The binder covered a patch of gammaproteobacterial 7,8-dihydroneopterin aldolase formed mainly by two stretches of chain: a short, histidine-bearing helix running into a strand, and a proline-containing loop with backbone groups available for hydrogen bonding. The structures and the effect of each replacement were predicted by computation, not measured.

Target sequence: MDSILIEGLEVDTIIGVHEHERNNRQPVVIDLELSVDITAAAQSDNLGDTVSYGDIARAVTALVEESRYQLVETLAERIATMVLADFDVEGVRVKVAKPAAVPNARTVAVSIERSA

Starting binder: SEEEKEERLVDIFEEYYDEYREYVEENDLDEDELRRAKRRLWLKVYKATSAVVYFEGLSDSSASELLKEFFELIFQ

Predicted complex (target, then binder):
């Protein structure tokens, strides 16, 4: 299956269990891999024959900005569910990174994959 | 002490903020580039604060108040 990649969406959100995390937004990084057949769009060169990755990026950004989950696992699941519900894709792989979670690690992330 | 940890974080913030300020002054940043520079500063500050909580036992309440002040200074 072909895919469209949206990499490195930087969003500030409330995520985590600690008091300083509940009260202060922290940066997270979102990567998306959208399973979608791009053949029709590639042949026609018509915008109407492809999925709007711009709209997906904006929707994911808004969802994350407005969220207040404790677990990155929950946030990742909500992103996948919304993308599959609101956009015409066959599947989505969602990676949610929390760069500050383990101070001596470059980052910590969860990666999930869901199908329509 | 709690006060010593807080003072160290303020010193760290000032160092990172000075680096950020120099970067902004030396470059002709558009709005998007400036926003990204502020986010990079915020990540560094947040991560340093988290390290003091995680490794040295700074209280969550102190960390929360400092982060609130640092955020306002960066994004005001």
């Amino acid at each position: 299956m072909d895919s469209i990649l949206i990499e490195g969406l930087e969003v500030d959100t409330i995520i985590g269990v600690h008091e300083h995390e509940r009260n202060n937004r922290q940066p997270v990084v979102i990567d998306l891999e959208l399973s979608v057949d791009i053949t029709a769009a590639a042949q026609s060169d018509n915008l109407g024959d492809t999925v709007s990755y711009g709209d997906i990026a904006r929707a994911v950004t808004a969802l994350v900005e407005e969220s207040r989950y404790q677990l990155v696992e929950t946030l990742a699941e909500r992103i996948a569910t919304m993308v599959l519900a609101d956009f015409d894709v066959e599947g989505v792989r969602v990676k949610v990174a929390k760069p500050a979670a383990v101070p001596n690690a470059r980052t910590v992330a969860v990666s999930i994959e869901r199908s329509a | 002490s709690e006060e010593e940890k807080e003072e160290r974080l303020v010193d760290i913030f000032e160092e990172y903020y000075d680096e950020y300020r120099e970067y902004v002054e030396e470059n002709d940043l558009d709005e998007d580039e400036l926003r990204r520079a502020k986010r990079r500063l915020w990540l560094k500050v947040y991560k340093a604060t988290s390290a003091v909580v995680y490794f040295e036992g700074l209280s969550d309440s102190s960390a929360s108040e400092l982060l609130k002040e640092f955020f306002e200074l960066i994004f005001q």

The binder's second helix lay across the target's strand at Q26 and P27 and its loop from P99 to R106. The third helix met target E19, H20, N23 and N24. Throughout, residues numbered 35 to 68 are the binder's, and all others are the target's.

## Design 1: Y46W

The binder was altered by Y46W, in its second helix, and its predicted grip on the target tightened greatly. The tyrosine had hydrogen-bonded to target Q26 and rested against Q26 and A100. The tryptophan spread over H20, E21 and the stretch from N24 to P27, and hydrogen-bonded to the R25 backbone. Nearby, binder S50 gained a backbone bond to the target loop, while K47 lost some of its own. The broader ring probably filled the space between the target's helix and strand better. This became the current lead.

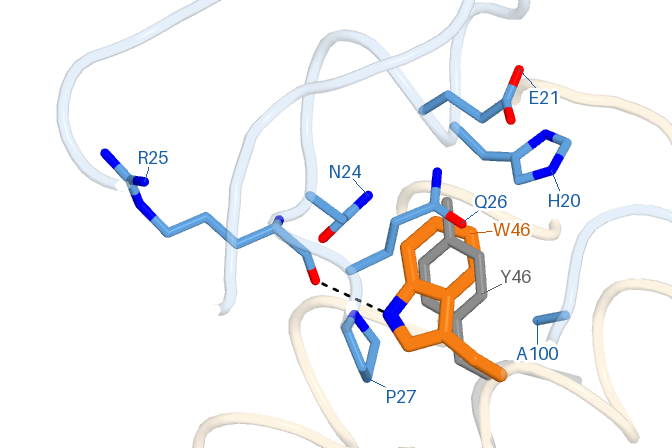
Y46W, with the old side chain gray, the new one orange, and target residues including H20, R25 and Q26 blue. Throughout, dashed lines are the polar contacts of just the one model drawn; the description keeps to bonds found in a majority of the models.

## Design 2: L67Y

Grafting L67Y onto the current lead loosened its modelled grip. In the third helix, the tyrosine touched target H20 and N24 just as the leucine had. Elsewhere, binder K47 gained backbone bonds, but W42 lost target P27 and R39 lost its salt bridge to D12. The bulkier ring may have shifted how the binder sat.

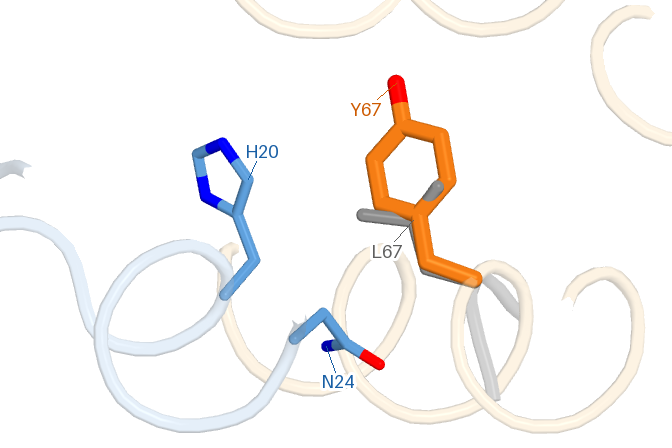
L67Y beside target H20 and N24.

## Design 3: W46F and Y54Q

Next came W46F with Y54Q, and the prediction was sharply reduced binding. Phenylalanine kept part of the tryptophan's footprint but lost target R25 and P27, and it had no ring NH to donate to the backbone. Glutamine only grazed target P103, where the tyrosine had packed. Both replacements gave up contact, so the loss could not be assigned to either alone.

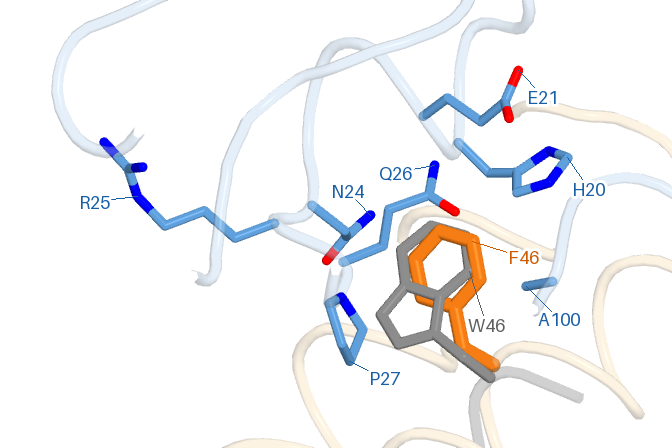
W46F among target H20, E21, N24 to P27, and A100.

## Design 4: W42Y and L67Y

The predicted interaction of the W42Y and L67Y variant lost much strength against the current lead. Y42 still bonded to the target's R25 backbone and lay against P27, and Y67 still met H20 and N24, but binder W46 lost its bond to R25. Since the pair fared worse than L67Y alone, the smaller ring at 42 probably carried a cost of its own.

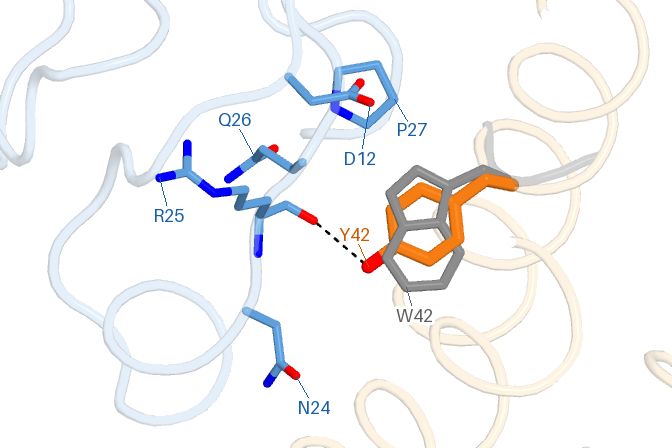
W42Y near target R25, Q26 and P27.

## Design 5: K47R and D60S

K47R with D60S was predicted to make a tighter binder than the current lead. The lysine had simply rested on target P99 and A100, whereas the arginine hydrogen-bonded to the backbone of P99, P103, A105 and R106. A guanidinium group can donate to several carbonyls at once, which plausibly suited this loop. In the third helix, the serine kept the aspartate's contacts and added bonds to the backbone of target E19 and H20. Either could have supplied the gain, and both were carried forward.

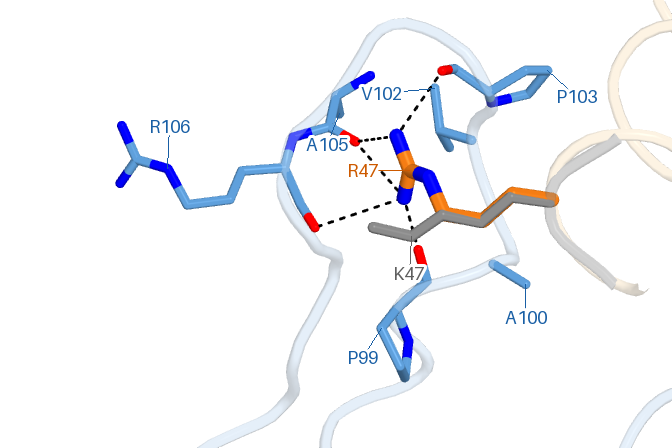
K47R at the target loop, including P99, P103, A105 and R106.

## Design 6: F55W and K68E

Altering the binder by F55W and K68E kept its computed grip about as it was, and neither replacement was retained. The tryptophan stayed on target P103 but left N104. Position 68 bonded to target N24 through its own backbone, which may explain why reversing the side chain's charge was tolerated.

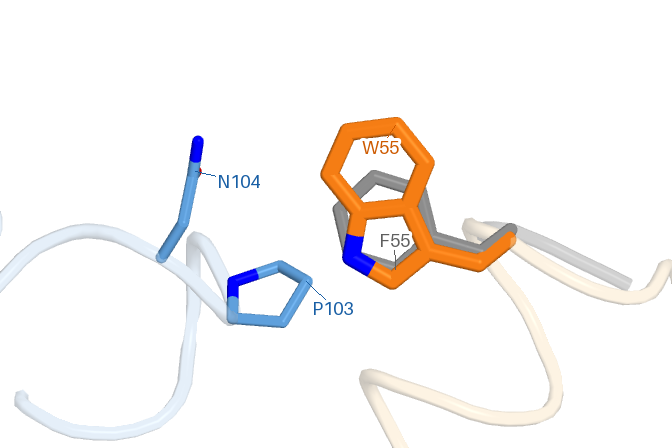
F55W beside target P103 and N104.

## Design 7: S60N

Putting S60N into the current lead left its predicted hold essentially unchanged. The asparagine kept a hydrogen bond to target H20 but gave up the packing on E19 and the backbone bonds to both residues. Those extra serine contacts therefore seemed dispensable, although a new bond from binder S64 to target N23 may have compensated. The serine stayed.

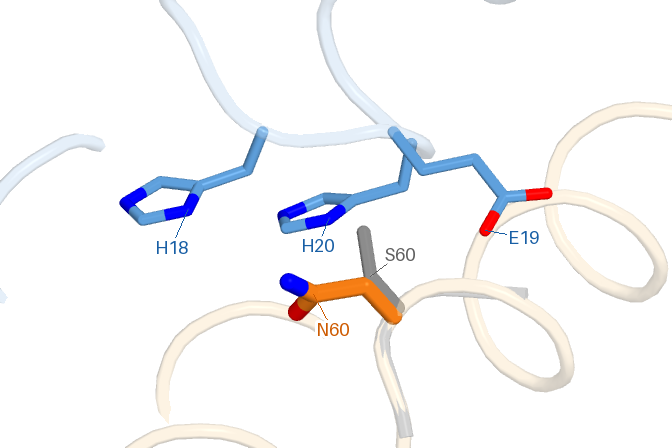
S60N with target H18, E19 and H20.

## Design 8: L43I and S50I

For L43I with S50I, the prediction was reduced binding. I43 kept the leucine's contacts with target P27 and P99. I50 touched H20 and P103, but its hydrocarbon side chain could not replace the serine's bond to the A100 backbone, and binder L67 came away from H20. The lost hydrogen bond or the fit of either branched side chain could have been responsible.

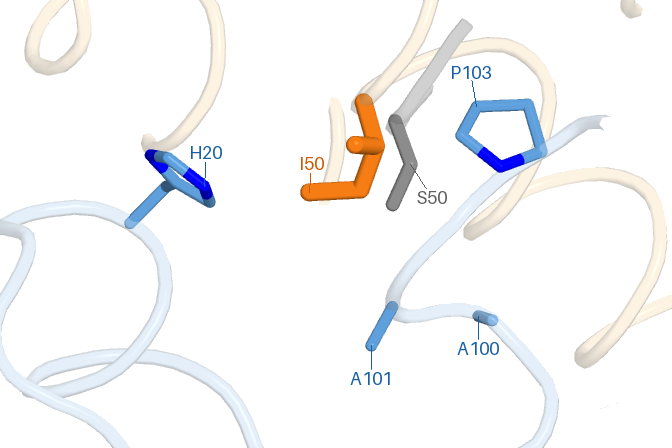
S50I with target H20, A100 and P103.

## Design 9: S61N

The modelled interaction of the S61N variant kept roughly the strength of the current lead. Serine and asparagine alike only brushed target E19, suggesting that this third-helix position was too peripheral to matter much. The replacement was not kept.

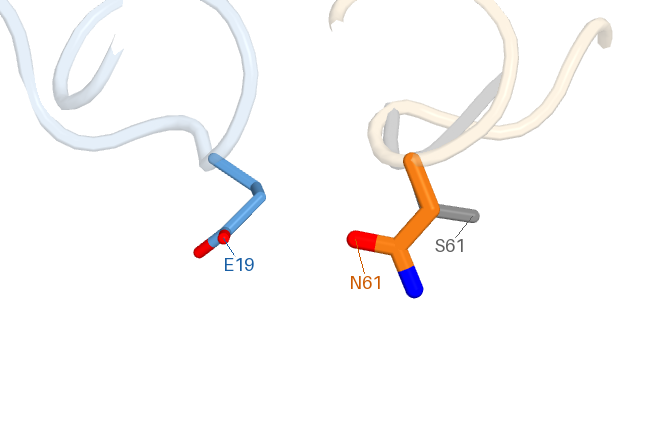
S61N near target E19.

## Design 10: S50N and Y54F

S50N with Y54F gave a binder expected to be tighter than the current lead. The asparagine preserved the serine's bond to the target's A100 backbone and its contact with P103, and also hydrogen-bonded to H20, so one amide linked both sides of the site. The phenylalanine lay against target H18, whereas the tyrosine had lain against P103. The bridge was an attractive explanation, but the two replacements were not tested separately. Both entered the current lead.

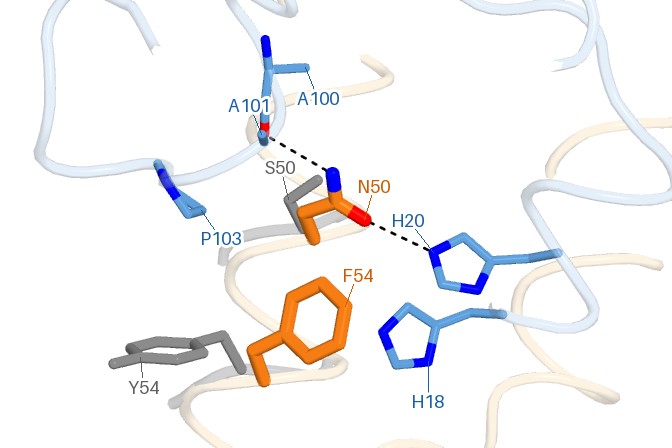
S50N and Y54F with target H18, H20, A100 and P103.

## Design 11: L43I and L67P

The binder was altered by L43I and L67P, and its predicted grip loosened greatly. The isoleucine lost target A100, and the proline lost H20 while keeping N24. Hydrogen bonds from binder W42 to R25 and from S64 to N24 also disappeared. Proline lacks a backbone NH and may have distorted the third helix, though L43I could have contributed too.

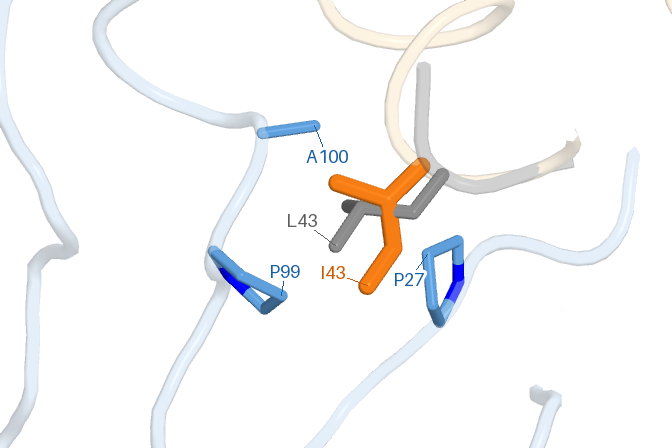
L43I with target P27, P99 and A100.

## Design 12: R47K and N50D

Grafting R47K and N50D onto the current lead severely weakened its computed hold. The lysine touched only target A100, making none of the arginine's backbone bonds. The aspartate kept the bond to H20 but lost A100 and P103; unlike an amide, a carboxylate has no hydrogen to offer a carbonyl. Together they removed the binder's hydrogen bonds to the loop, a likely reason for so large a loss.

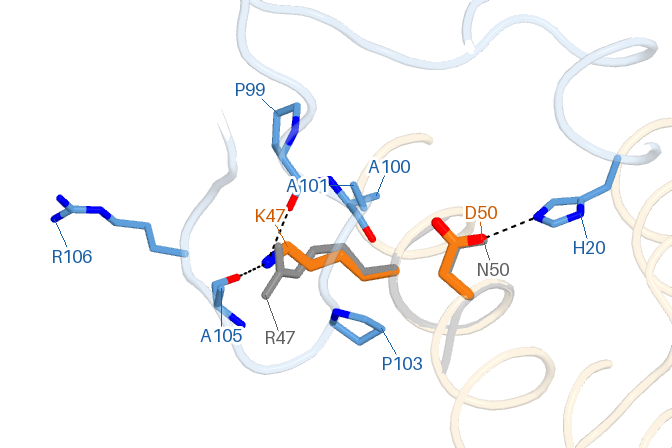
R47K and N50D with target H20 and loop residues including A100 and P103.

## Design 13: S60K and L67I

With S60K and L67I, the predicted result was weaker binding. The long lysine reached target H18, abandoning the serine's contacts with E19 and H20, while the isoleucine still touched H20 and N24. Lysine may have been a poor partner for the histidines, or the isoleucine may have fitted less closely; the contacts did not settle which.

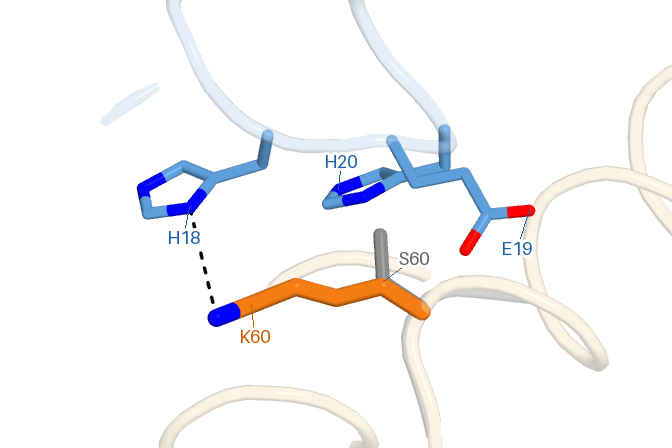
S60K beside target H18, E19 and H20.

## Design 14: L43S and S60D

The modelled interaction of the L43S and S60D variant lost strength against the current lead. The leucine had lain against target P27, P99 and A100, a nonpolar patch that the small serine scarcely reached. The aspartate still touched E19 but made no hydrogen bonds to the target. Lost hydrophobic packing and repulsion between neighbouring acids were both plausible costs.

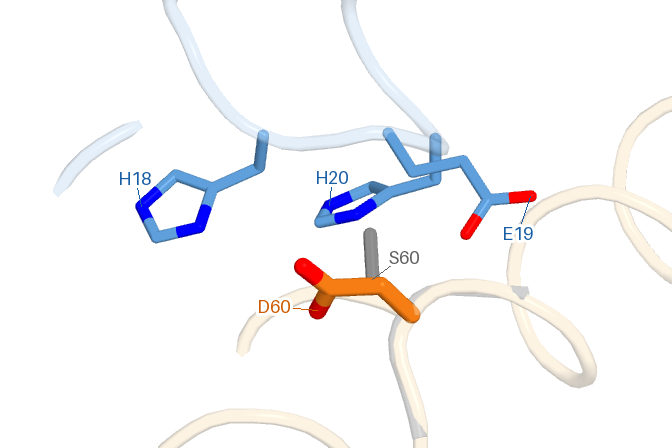
S60D near target H18, E19 and H20.

## Design 15: R47Q and L67Q

R47Q with L67Q was predicted to make a looser binder than the current lead. Q47 rested on target A100 without any of the arginine's backbone bonds. Q67 gained a hydrogen bond to N24 but lost contact with H20. The new polar contact apparently did not repay what was given up on both sides of the site.

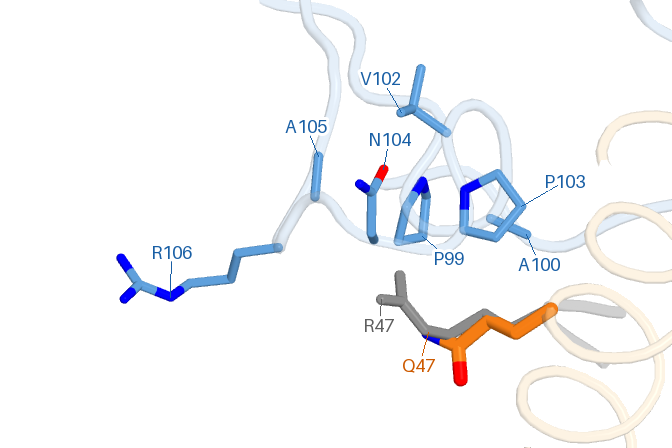
R47Q at the target loop, including P99, A100, P103 and A105.

## Design 16: L43Y and A63E

Altering the binder by L43Y and A63E greatly loosened its expected grip. Both positions kept their target partners: P27, P99 and A100 for the tyrosine, and H20 for the glutamate. However, binder W42, R47 and N50 each lost a packing contact, suggesting that one or both larger side chains propped the surfaces apart.

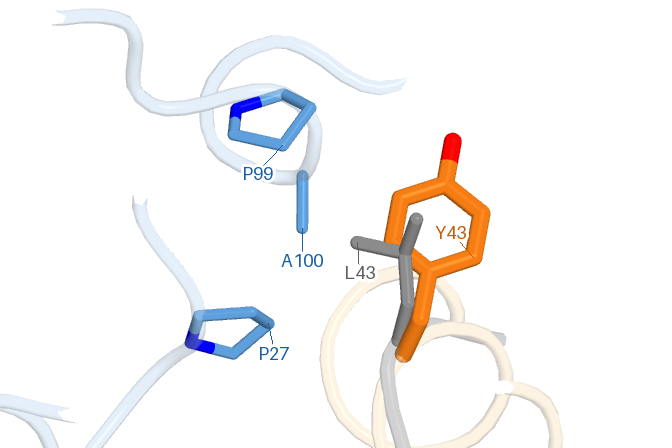
L43Y beside target P27, P99 and A100.

## Design 17: A63V

Adding A63V to the current lead weakened its predicted hold. The valine met target H20 as the alanine had, and binder R39 even gained contacts with P27 and V28, so the contacts alone did not explain the loss. There may have been room for little more than a methyl group against H20, which would also fit the design containing A63E.

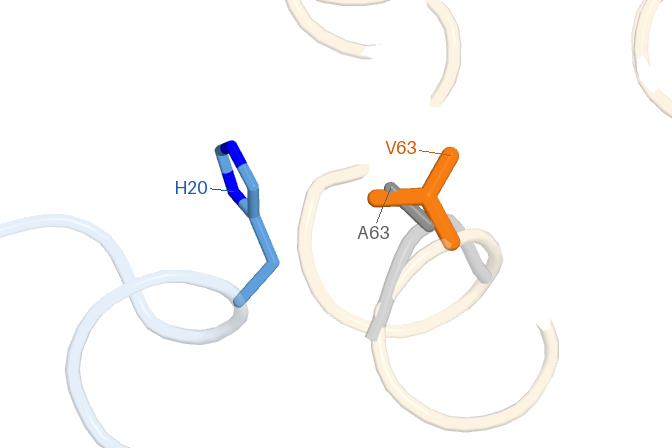
A63V beside target H20.

## Design 18: F55Y

For F55Y, the prediction was no appreciable change in binding. The ring stayed on target P103, and the tyrosine added a hydrogen bond to N104. Such a bond may merely have replaced one to water. The phenylalanine was retained.

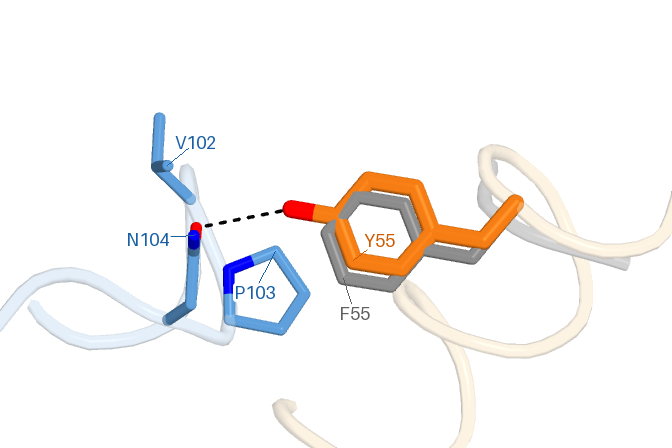
F55Y with target V102, P103 and N104.

## The overall best

Design 10 was the best, with predicted binding far stronger than that of the starting binder. It carried Y46W, K47R, S50N, Y54F and D60S.

Final sequence: SEEEKEERLVDIFEEYYDEYREYVEENDLDEDELRRAKRRLWLKVWRATNAVVFFEGLSSSSASELLKEFFELIFQ

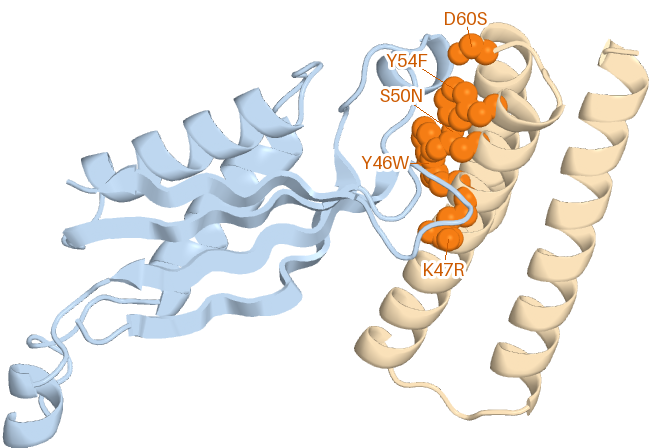
The whole final complex, with the target pale blue, the binder pale orange, and side chains that differ from the start as orange spheres.

## What the target wanted

The predictions favored a binder that held both sides of the site and hydrogen-bonded to the target's backbone. The clearest preference was tryptophan at binder position 46, covering the surface around target H20 and Q26 and bonding to R25. Arginine at 47 and asparagine at 50 supplied donors to the proline-containing loop, with the asparagine also reaching H20. Their support came only from paired replacements, as did that for phenylalanine at 54.

Around this core, the predictions favored tryptophan at 42 and leucine at 43 over target P27, alanine at 63 and leucine at 67 against H20, and a small, neutral hydrogen-bonding residue, serine or asparagine, at 60. Position 55 accepted each aromatic ring tried, and the replacements at 61 and 68 made little difference. The things to avoid were extra bulk at 63 or 67 and, on the evidence of paired changes, proline in the third helix, charge at 60, and any replacement that gave up the backbone bonds made from 46, 47 or 50.